The target was a phage-related protein from the Terrabacteria group.

Target sequence: MRWTVLLSDEVRTWYVGLSPSGKAATDRIIERLATYGYMLRMPHSKPLGDGLHELRFVAEDVSRRITYVLDREHQAVTLTTFRKQRLNERAEILRARRAQSAHEKARAADKHEAMKKGRKKP

Starting nanobody, numbered sequentially along the chain: QLQLVESGGGLVQAGGSMRLSCAASGSIEGFPFGWHRQAPGKQRELVAAIFLGKQSVDDSVKGRFTISRDNTKNTVYLQMNSLKVEDTAVYYCARDSFTTYPFDYWGQGTQVTVSS

Backbone model:
Amino acid sequence: MRWTVLLSDEVRTWYVGLSPSGKAATDRIIERLATYGYMLRMPHSKPLGDGLHELRFVAEDVSRRITYVLDREHQAVTLTTFRKQRLNERAEILRARRAQSAHEKARAADKHEAMKKGRKKP
Amino acid sequence: QLQLVESGGGLVQAGGSMRLSCAASGSIEGFPFGWHRQAPGKQRELVAAIFLGKQSVDDSVKGRFTISRDNTKNTVYLQMNSLKVEDTAVYYCARDSFTTYPFDYWGQGTQVTVSS
Repeated sequence: MRWTVLLSDEVRTWYVGLSPSGKAATDRIIERLATYGYMLRMPHSKPLGDGLHELRFVAEDVSRRITYVLDREHQAVTLTTFRKQRLNERAEILRARRAQSAHEKARAADKHEAMKKGRKKP
Repeated sequence: QLQLVESGGGLVQAGGSMRLSCAASGSIEGFPFGWHRQAPGKQRELVAAIFLGKQSVDDSVKGRFTISRDNTKNTVYLQMNSLKVEDTAVYYCARDSFTTYPFDYWGQGTQVTVSS
């Protein structure tokens, strides 16, 4: 039932730099993602299409977004993070889709290697 | 204050079935609900959740447990089939009211004991 939430390098680096209260706010939204996975809905998550989602919360008094995908059974993979500003959403969504594409390419390569090992000796 | 009262627990033979009910003192519509269980000496674990027409169960009970709700009766149910001794635990109903962490209102629990 519980989902594993994997932090990208970008999200992890940003998280480490947060104040204690910023970390607490982020921990709470991550726990919601870990609890609900694909069931998570507004106001905490919004689908962006093509399997991309964004977590929505406030940290350090700013509107924060963390983009993610649901990659495997009970696995959520974070991609990018940004503070929501009036005019930045389109650019940030495009950046998240590039990160999504890179992640999907890496996952396909890993799956190919696993199939090769499964056909051969471990 | 919202109150949650579980019922339907008791003793059942392995392979048997049982339905738990969680009666809420107010509306359940619009909130996630979960059934959790805690076996002696173990941590409490979420075994089923329901929110806005979607439901999910833990892999250990998949195909055996089903969560449902009746908004007109303000009641959440857990149908448990093909029960195993490992399912023996206190079962808690909980609501997520979207506060700080998931599941902030809890019932008192109902004991389920599965005998071999």

All structures and binding outcomes described here came from prediction, and none was measured.

The first design combined F51Y and Q55T in the nanobody's CDR2 loop with P102D in CDR3. The starting nanobody, which served as the parent sequence, could not be placed reliably on the target, so its residues had no assignable contacts. Predicted binding was weaker. The variant's placement was also uncertain, leaving the effects of the added hydroxyl, shorter side chain and new charge unresolved.

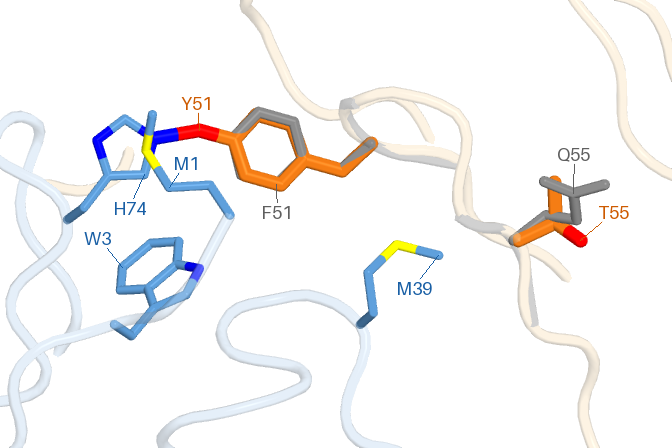
F51Y and Q55T near target Met1, Trp3, Met39 and His74, with the parent overlaid on the variant's pose (old side chains gray, new ones orange, target residues blue). Only one of the repeated predictions is pictured each time, with dashes for its possible hydrogen bonds; the description keeps to bonds found in a majority of the models.

Q55T was next paired with F103Y, which added a hydroxyl to a CDR3 ring. Neither original residue had a known partner. Predicted affinity was lower, and no dependable pose emerged to show why.

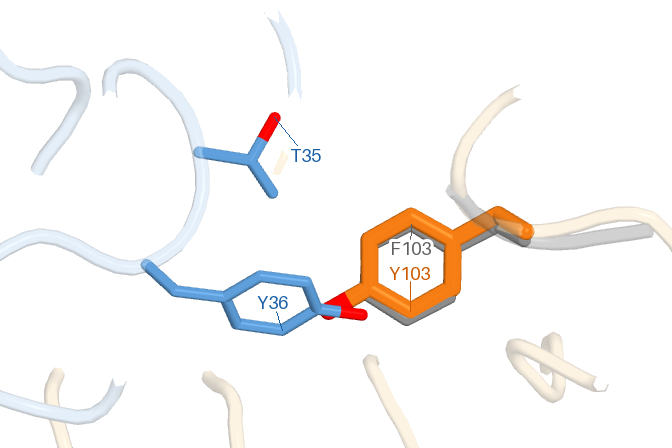
F103Y beside target Thr35 and Tyr36.

D58N removed a negative charge from CDR2, while F98I exchanged a CDR3 ring for a branched aliphatic side chain. The pair was predicted to diminish binding. Either the charge or the ring could have mattered, but the complex remained poorly defined.

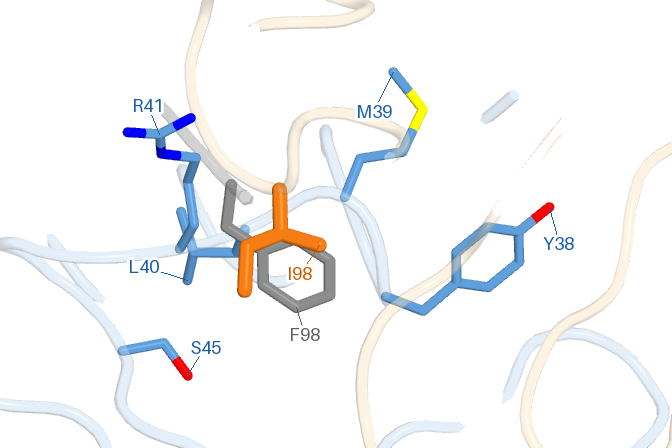
F98I near target Tyr38, Met39, Leu40 and Arg41, with the parent overlaid on the variant's pose.

Another design joined Q55T to T99V, which swapped a hydroxyl for a methyl group in CDR3. Predicted binding was about the same, and the parent sequence was kept. Although contacts were still unclear, the result suggested that both substitutions were tolerated, unless their effects cancelled.

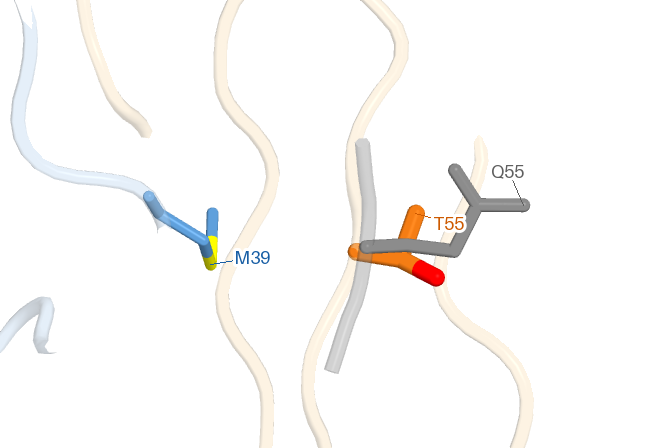
Q55T beside target Met39.

F98L, Y101W and P102S altered CDR3 together, removing one aromatic ring, enlarging another and releasing a proline's backbone constraint. This design was expected to be a weaker binder. A changed loop shape was one possible cause, though there was no reliable structure to check it against.

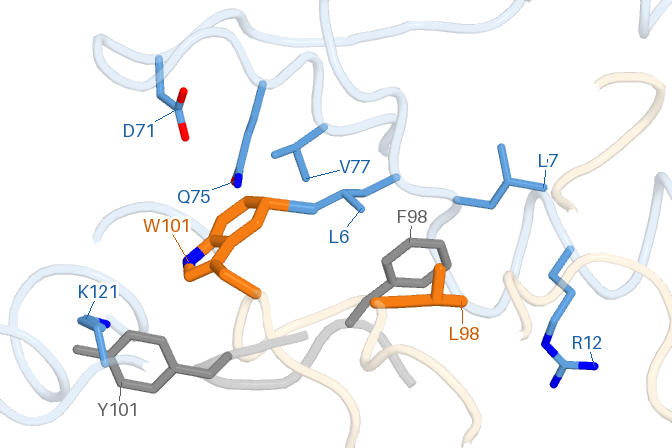
Y101W and F98L near target Leu6, Leu7, Arg12 and Asp71, with the parent superimposed on the variant.

F98D and T100D placed two acidic side chains in CDR3. Predicted affinity was lower, and the binding site stayed uncertain. Carboxylates are costly to bury without well-placed partners, which may have contributed.

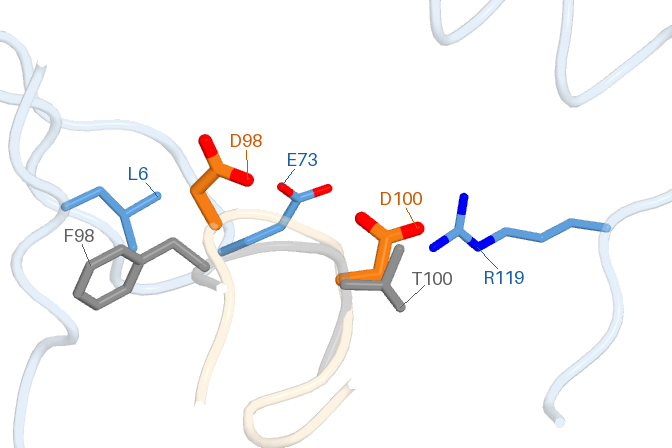
T100D and F98D near target Leu6, Glu73 and Arg119, with the parent superimposed on the variant.

P32L replaced a proline in CDR1, and A49W put a bulky indole in place of a methyl group in CDR2. Together they were predicted to diminish binding. The model was too uncertain to distinguish crowding from a change in loop conformation.

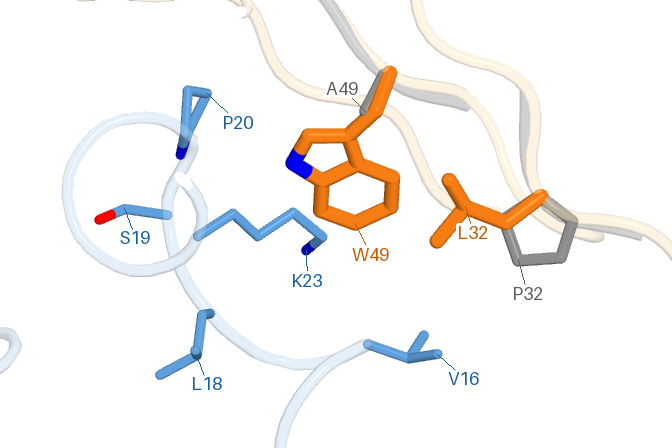
A49W and P32L near target Val16, Leu18, Pro20 and Lys23, with the parent overlaid on the variant's pose.

K54V in CDR2 and D96M in CDR3 replaced charged residues with hydrophobic ones, alongside Y101W. Predicted binding was weaker. The extra nonpolar surface did not settle the nanobody onto a definite site.

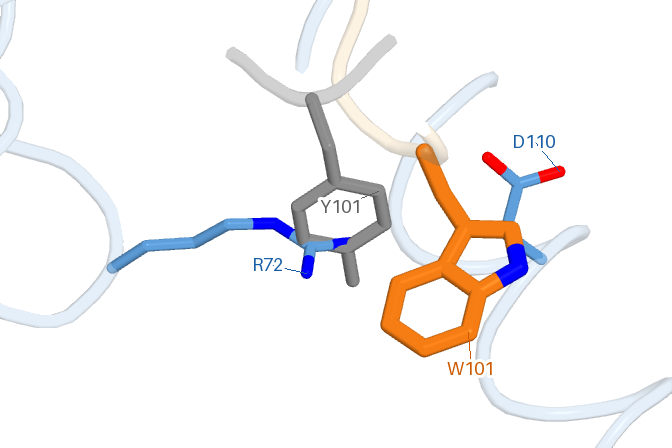
Y101W near target Arg72 and Asp110, with the parent superimposed on the variant.

S56Y introduced a ring into CDR2, while F98W and Y101H changed two existing rings in CDR3. The design was expected to be a weaker binder, with no trustworthy contacts to account for the loss.

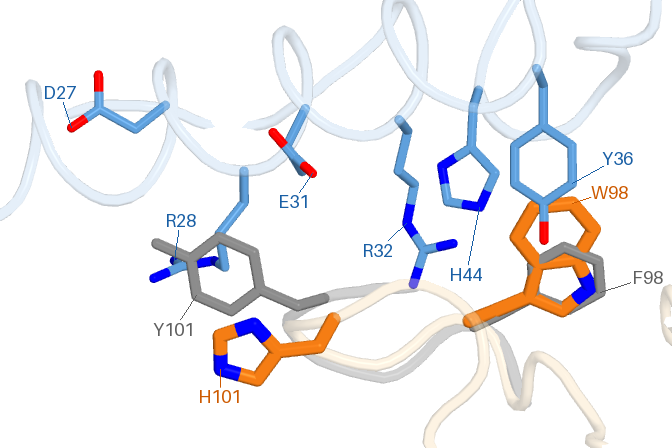
F98W and Y101H among target Arg28, Glu31, Arg32, Tyr36 and His44.

Within CDR2, K54R preserved a positive charge and V57Y enlarged a small hydrophobic side chain. Predicted affinity was essentially unchanged, so neither substitution was carried forward. The nanobody's position remained unresolved.

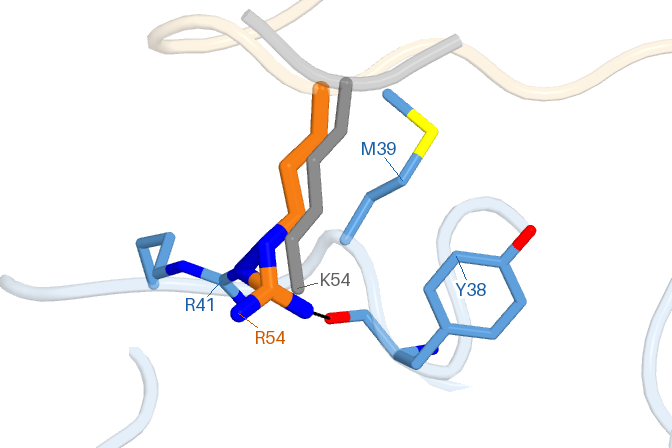
K54R beside target Tyr38, Met39 and Arg41.

K54R was then combined with P32L in CDR1. Predicted binding was weaker, again without a clear pose. Both designs containing P32L had lost ground, hinting that the proline's rigidity was useful, although neither tested it alone.

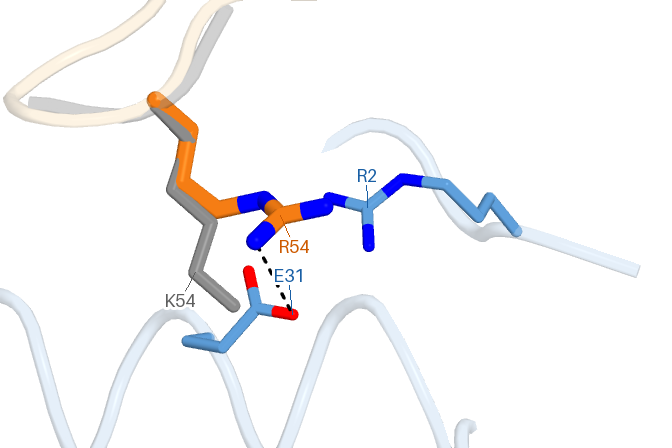
K54R near target Arg2 and Glu31, with the parent overlaid on the variant's pose.

S56V in CDR2 and T100Y in CDR3 replaced small hydroxyl-bearing residues with larger, more hydrophobic ones. The pair was predicted to diminish binding. The uncertain model offered no structural explanation.

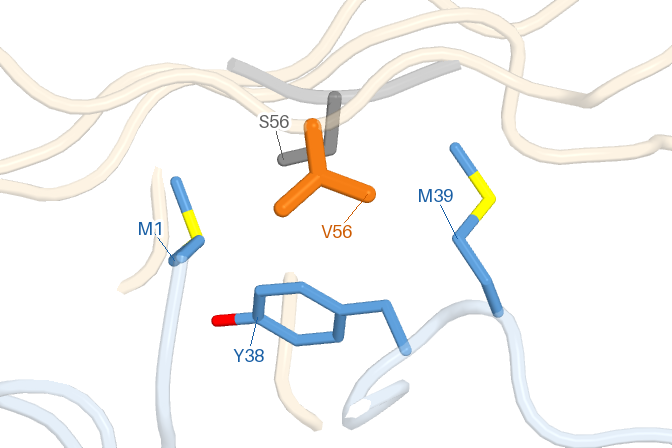
S56V beside target Met1, Tyr38 and Met39.

K54E reversed a CDR2 charge, and S56Y added an aromatic side chain two positions along. Predicted affinity was lower. No interface could be assigned, and the starting nanobody remained the parent sequence.

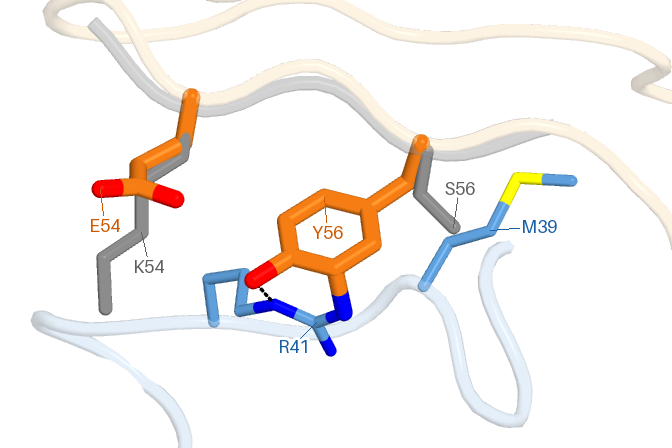
S56Y and K54E near target Met39 and Arg41, with the parent superimposed on the variant.

S56L and T100S enlarged a CDR2 side chain and trimmed one in CDR3, at positions with no established contacts. Predicted binding was stronger, and this design became the parent sequence. The nanobody now took up a defined position, with Leu56 resting against target Tyr36, Tyr38 and Met39, and the backbone of Ser100 hydrogen-bonding to target Arg32. Leucine plausibly suited that patch of aromatic rings and methionine, but its contribution could not be separated from that of T100S.

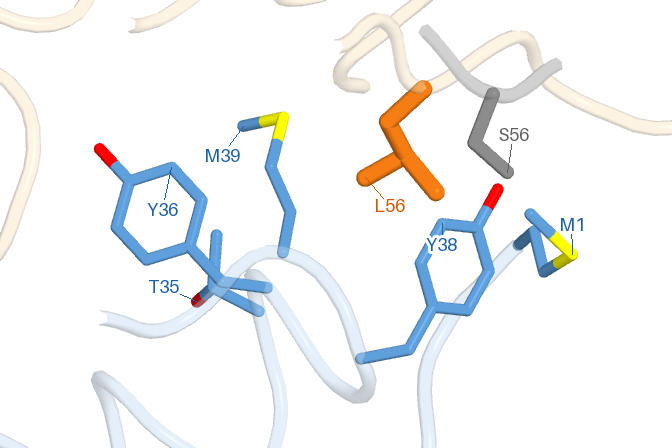
S56L among target Met1, Thr35, Tyr36, Tyr38 and Met39.

F51Y, K54G and Y101P were made on this new parent. Binder Phe51 had leaned on target Met39, and binder Lys54 had lain against Met39 and Arg41, close to the arginine's like charge. In CDR3, Tyr101 had contacted target Arg28 and Glu31. Predicted affinity was far lower, and the defined pose was lost. Proline may have distorted CDR3, or the added hydroxyl at position 51 may have been hard to bury, outweighing any relief from removing the lysine's charge.

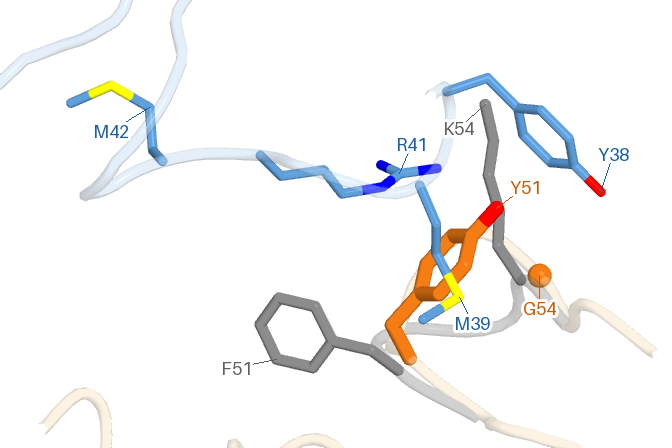
F51Y and K54G near target Tyr38, Met39, Arg41 and Met42, with the variant overlaid on the parent's pose.

The next design carried S97D, F98L and P102D in CDR3. Ser97 had lacked a consistent partner, Phe98 had rested on target His44, and Pro102 had fitted against the target helix at Glu31, Arg32, Thr35 and Tyr36. This was expected to be a much weaker binder, and it could no longer be placed reliably. Aspartate at 102 may have sacrificed the proline's fit while bringing negative charge near target Glu31. Losing the Phe98 ring could also have contributed.

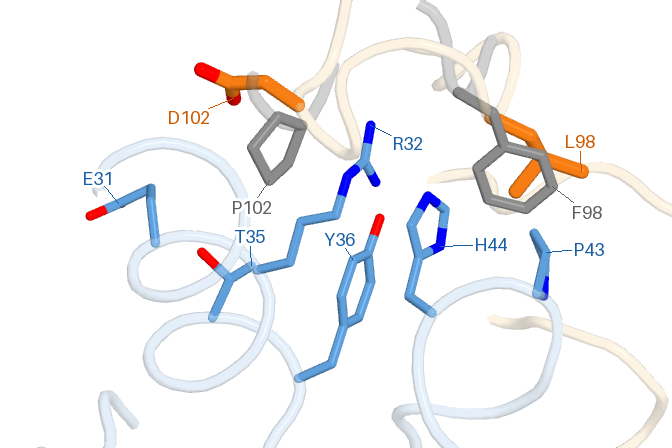
P102D and F98L near target Glu31, Arg32, Tyr36 and His44, with the variant overlaid on the parent's pose.

P32W, F98L and F103V each changed a residue that met a target ring. Binder Pro32 and Phe103 had both contacted target Tyr36, while binder Phe98 had contacted His44. The combination was predicted to diminish binding sharply, leaving no dependable pose. The smaller CDR3 side chains probably covered those rings less well, and tryptophan may have crowded target Tyr36.

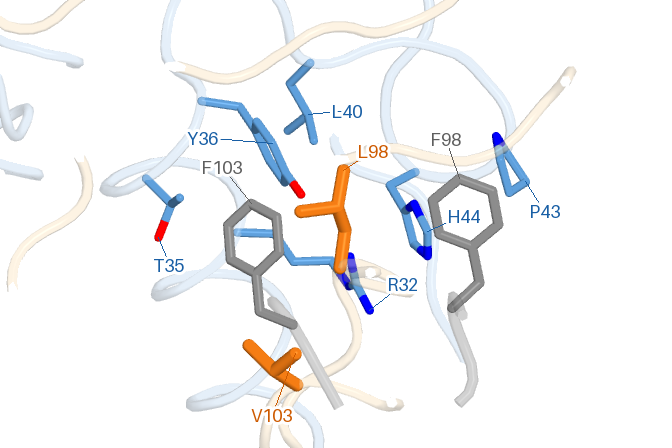
F98L and F103V near target Arg32, Thr35, Tyr36 and His44, with the variant superimposed on the parent.

A49W, L56M and V57L all fell in CDR2. Ala49 had only grazed target Met39, as Val57 had target Met1, whereas Leu56 had sat against target Tyr36, Tyr38 and Met39. Predicted binding was far weaker, and the new contacts could not be determined. Tryptophan at 49 was the largest change and had appeared in an earlier unfavorable design, making lack of room there a reasonable suspicion.

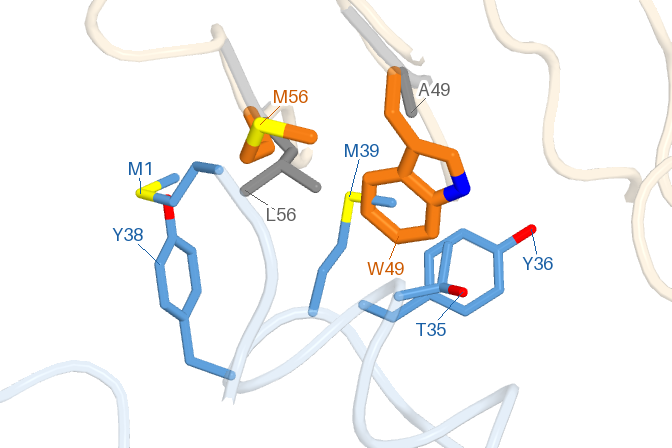
L56M and A49W near target Met1, Tyr36, Tyr38 and Met39, with the variant superimposed on the parent.

K54G was also tried with L56S, which restored the starting serine, and Y101I. In the parent sequence, Lys54 had touched target Met39 and Arg41, Leu56 had covered target Tyr36, Tyr38 and Met39, and Tyr101 had met target Arg28 and Glu31. Predicted affinity was far higher, and all three substitutions were kept.

The nanobody shifted on the target. Its Ser56 hydrogen-bonded to the backbone of target Met39 and lay against Met39 and Arg41. Gly54 only brushed target Arg41 and Met42, and Ile101 made marginal contact with target Arg32. Elsewhere, binder Leu46 gained packing against target Tyr36 and Met39, and binder Ala49 against Tyr36. In exchange, binder Pro32 left target Tyr36, Phe51 left target Met39, and Asp58 lost its hydrogen bond to the backbone of target Met1.

Removing the positive charge beside target Arg41 and shrinking two CDR2 side chains may have let that loop settle more favorably. No single substitution could be credited, however. K54G had also appeared in a design with far weaker predicted binding, and Ser56 had been present in the poorly placed starting nanobody.

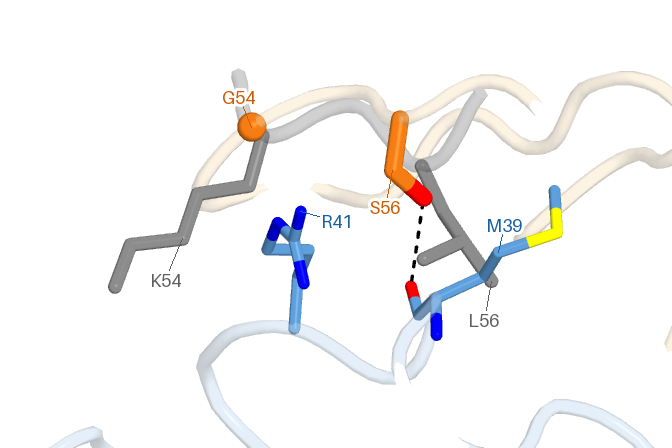
L56S and K54G near target Met39 and Arg41, with the parent overlaid on the variant's pose.

This design was the best of the series and was expected to be a much stronger binder than the starting nanobody, from which it differed by K54G, T100S and Y101I. Its interface was modelled with moderate confidence.

Final sequence: QLQLVESGGGLVQAGGSMRLSCAASGSIEGFPFGWHRQAPGKQRELVAAIFLGGQSVDDSVKGRFTISRDNTKNTVYLQMNSLKVEDTAVYYCARDSFTSIPFDYWGQGTQVTVSS

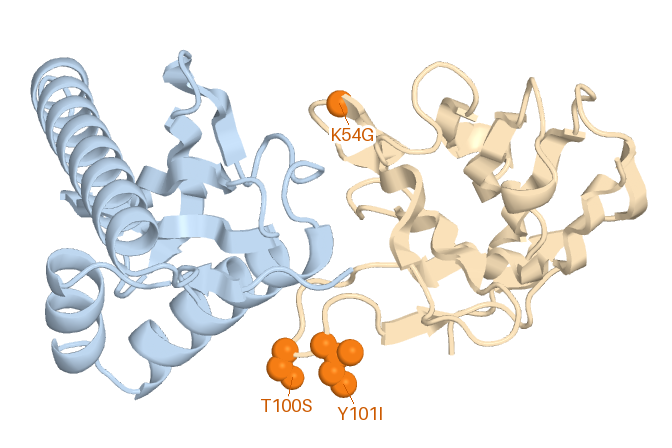
The whole final complex, with the target pale blue, the nanobody pale orange and side chains that differ from the start shown as orange spheres.

The predictions favored a binder that covered the target's helical surface from Glu31 to Tyr36 and the following loop through His44. Target Tyr36 gathered hydrophobic partners of several sizes: framework Leu46, the small Ala49, and aromatic Phe51 and Phe103. Binder Phe51 also reached target Leu40, Arg41 and His44. From CDR3, Phe98 lay against target Arg32 and His44, and the compact Pro102 fitted against the helix.

Polar contacts complemented this packing. Binder Asp96 formed a salt bridge with target Arg32 and a hydrogen bond with Tyr36, while binder Asp58 hydrogen-bonded to target Tyr38, supporting acidic side chains at both positions. The backbones of binder Asp59 and Thr99 bonded to target Tyr38 and Arg32, respectively. Along the target loop, the best model favored small CDR2 residues: Gly53 for a backbone hydrogen bond with target Met42, uncharged Gly54 beside target Arg41, and Ser56 for the backbone of target Met39. Leucine at 56 suited a different pose, so the preferred side chain there appeared to depend on the accompanying substitutions.

The predictions disfavored designs with tryptophan at binder position 49, tyrosine at 51 or 103, added aspartates in CDR3, or any tested replacement of Pro32, Phe98 or Pro102. Those changes always came with others, so each remained a caution drawn from combinations. Overall, predicted binding was strongest when the aromatic and proline contacts with the target were retained and small CDR2 residues accompanied serine at 100 and isoleucine at 101.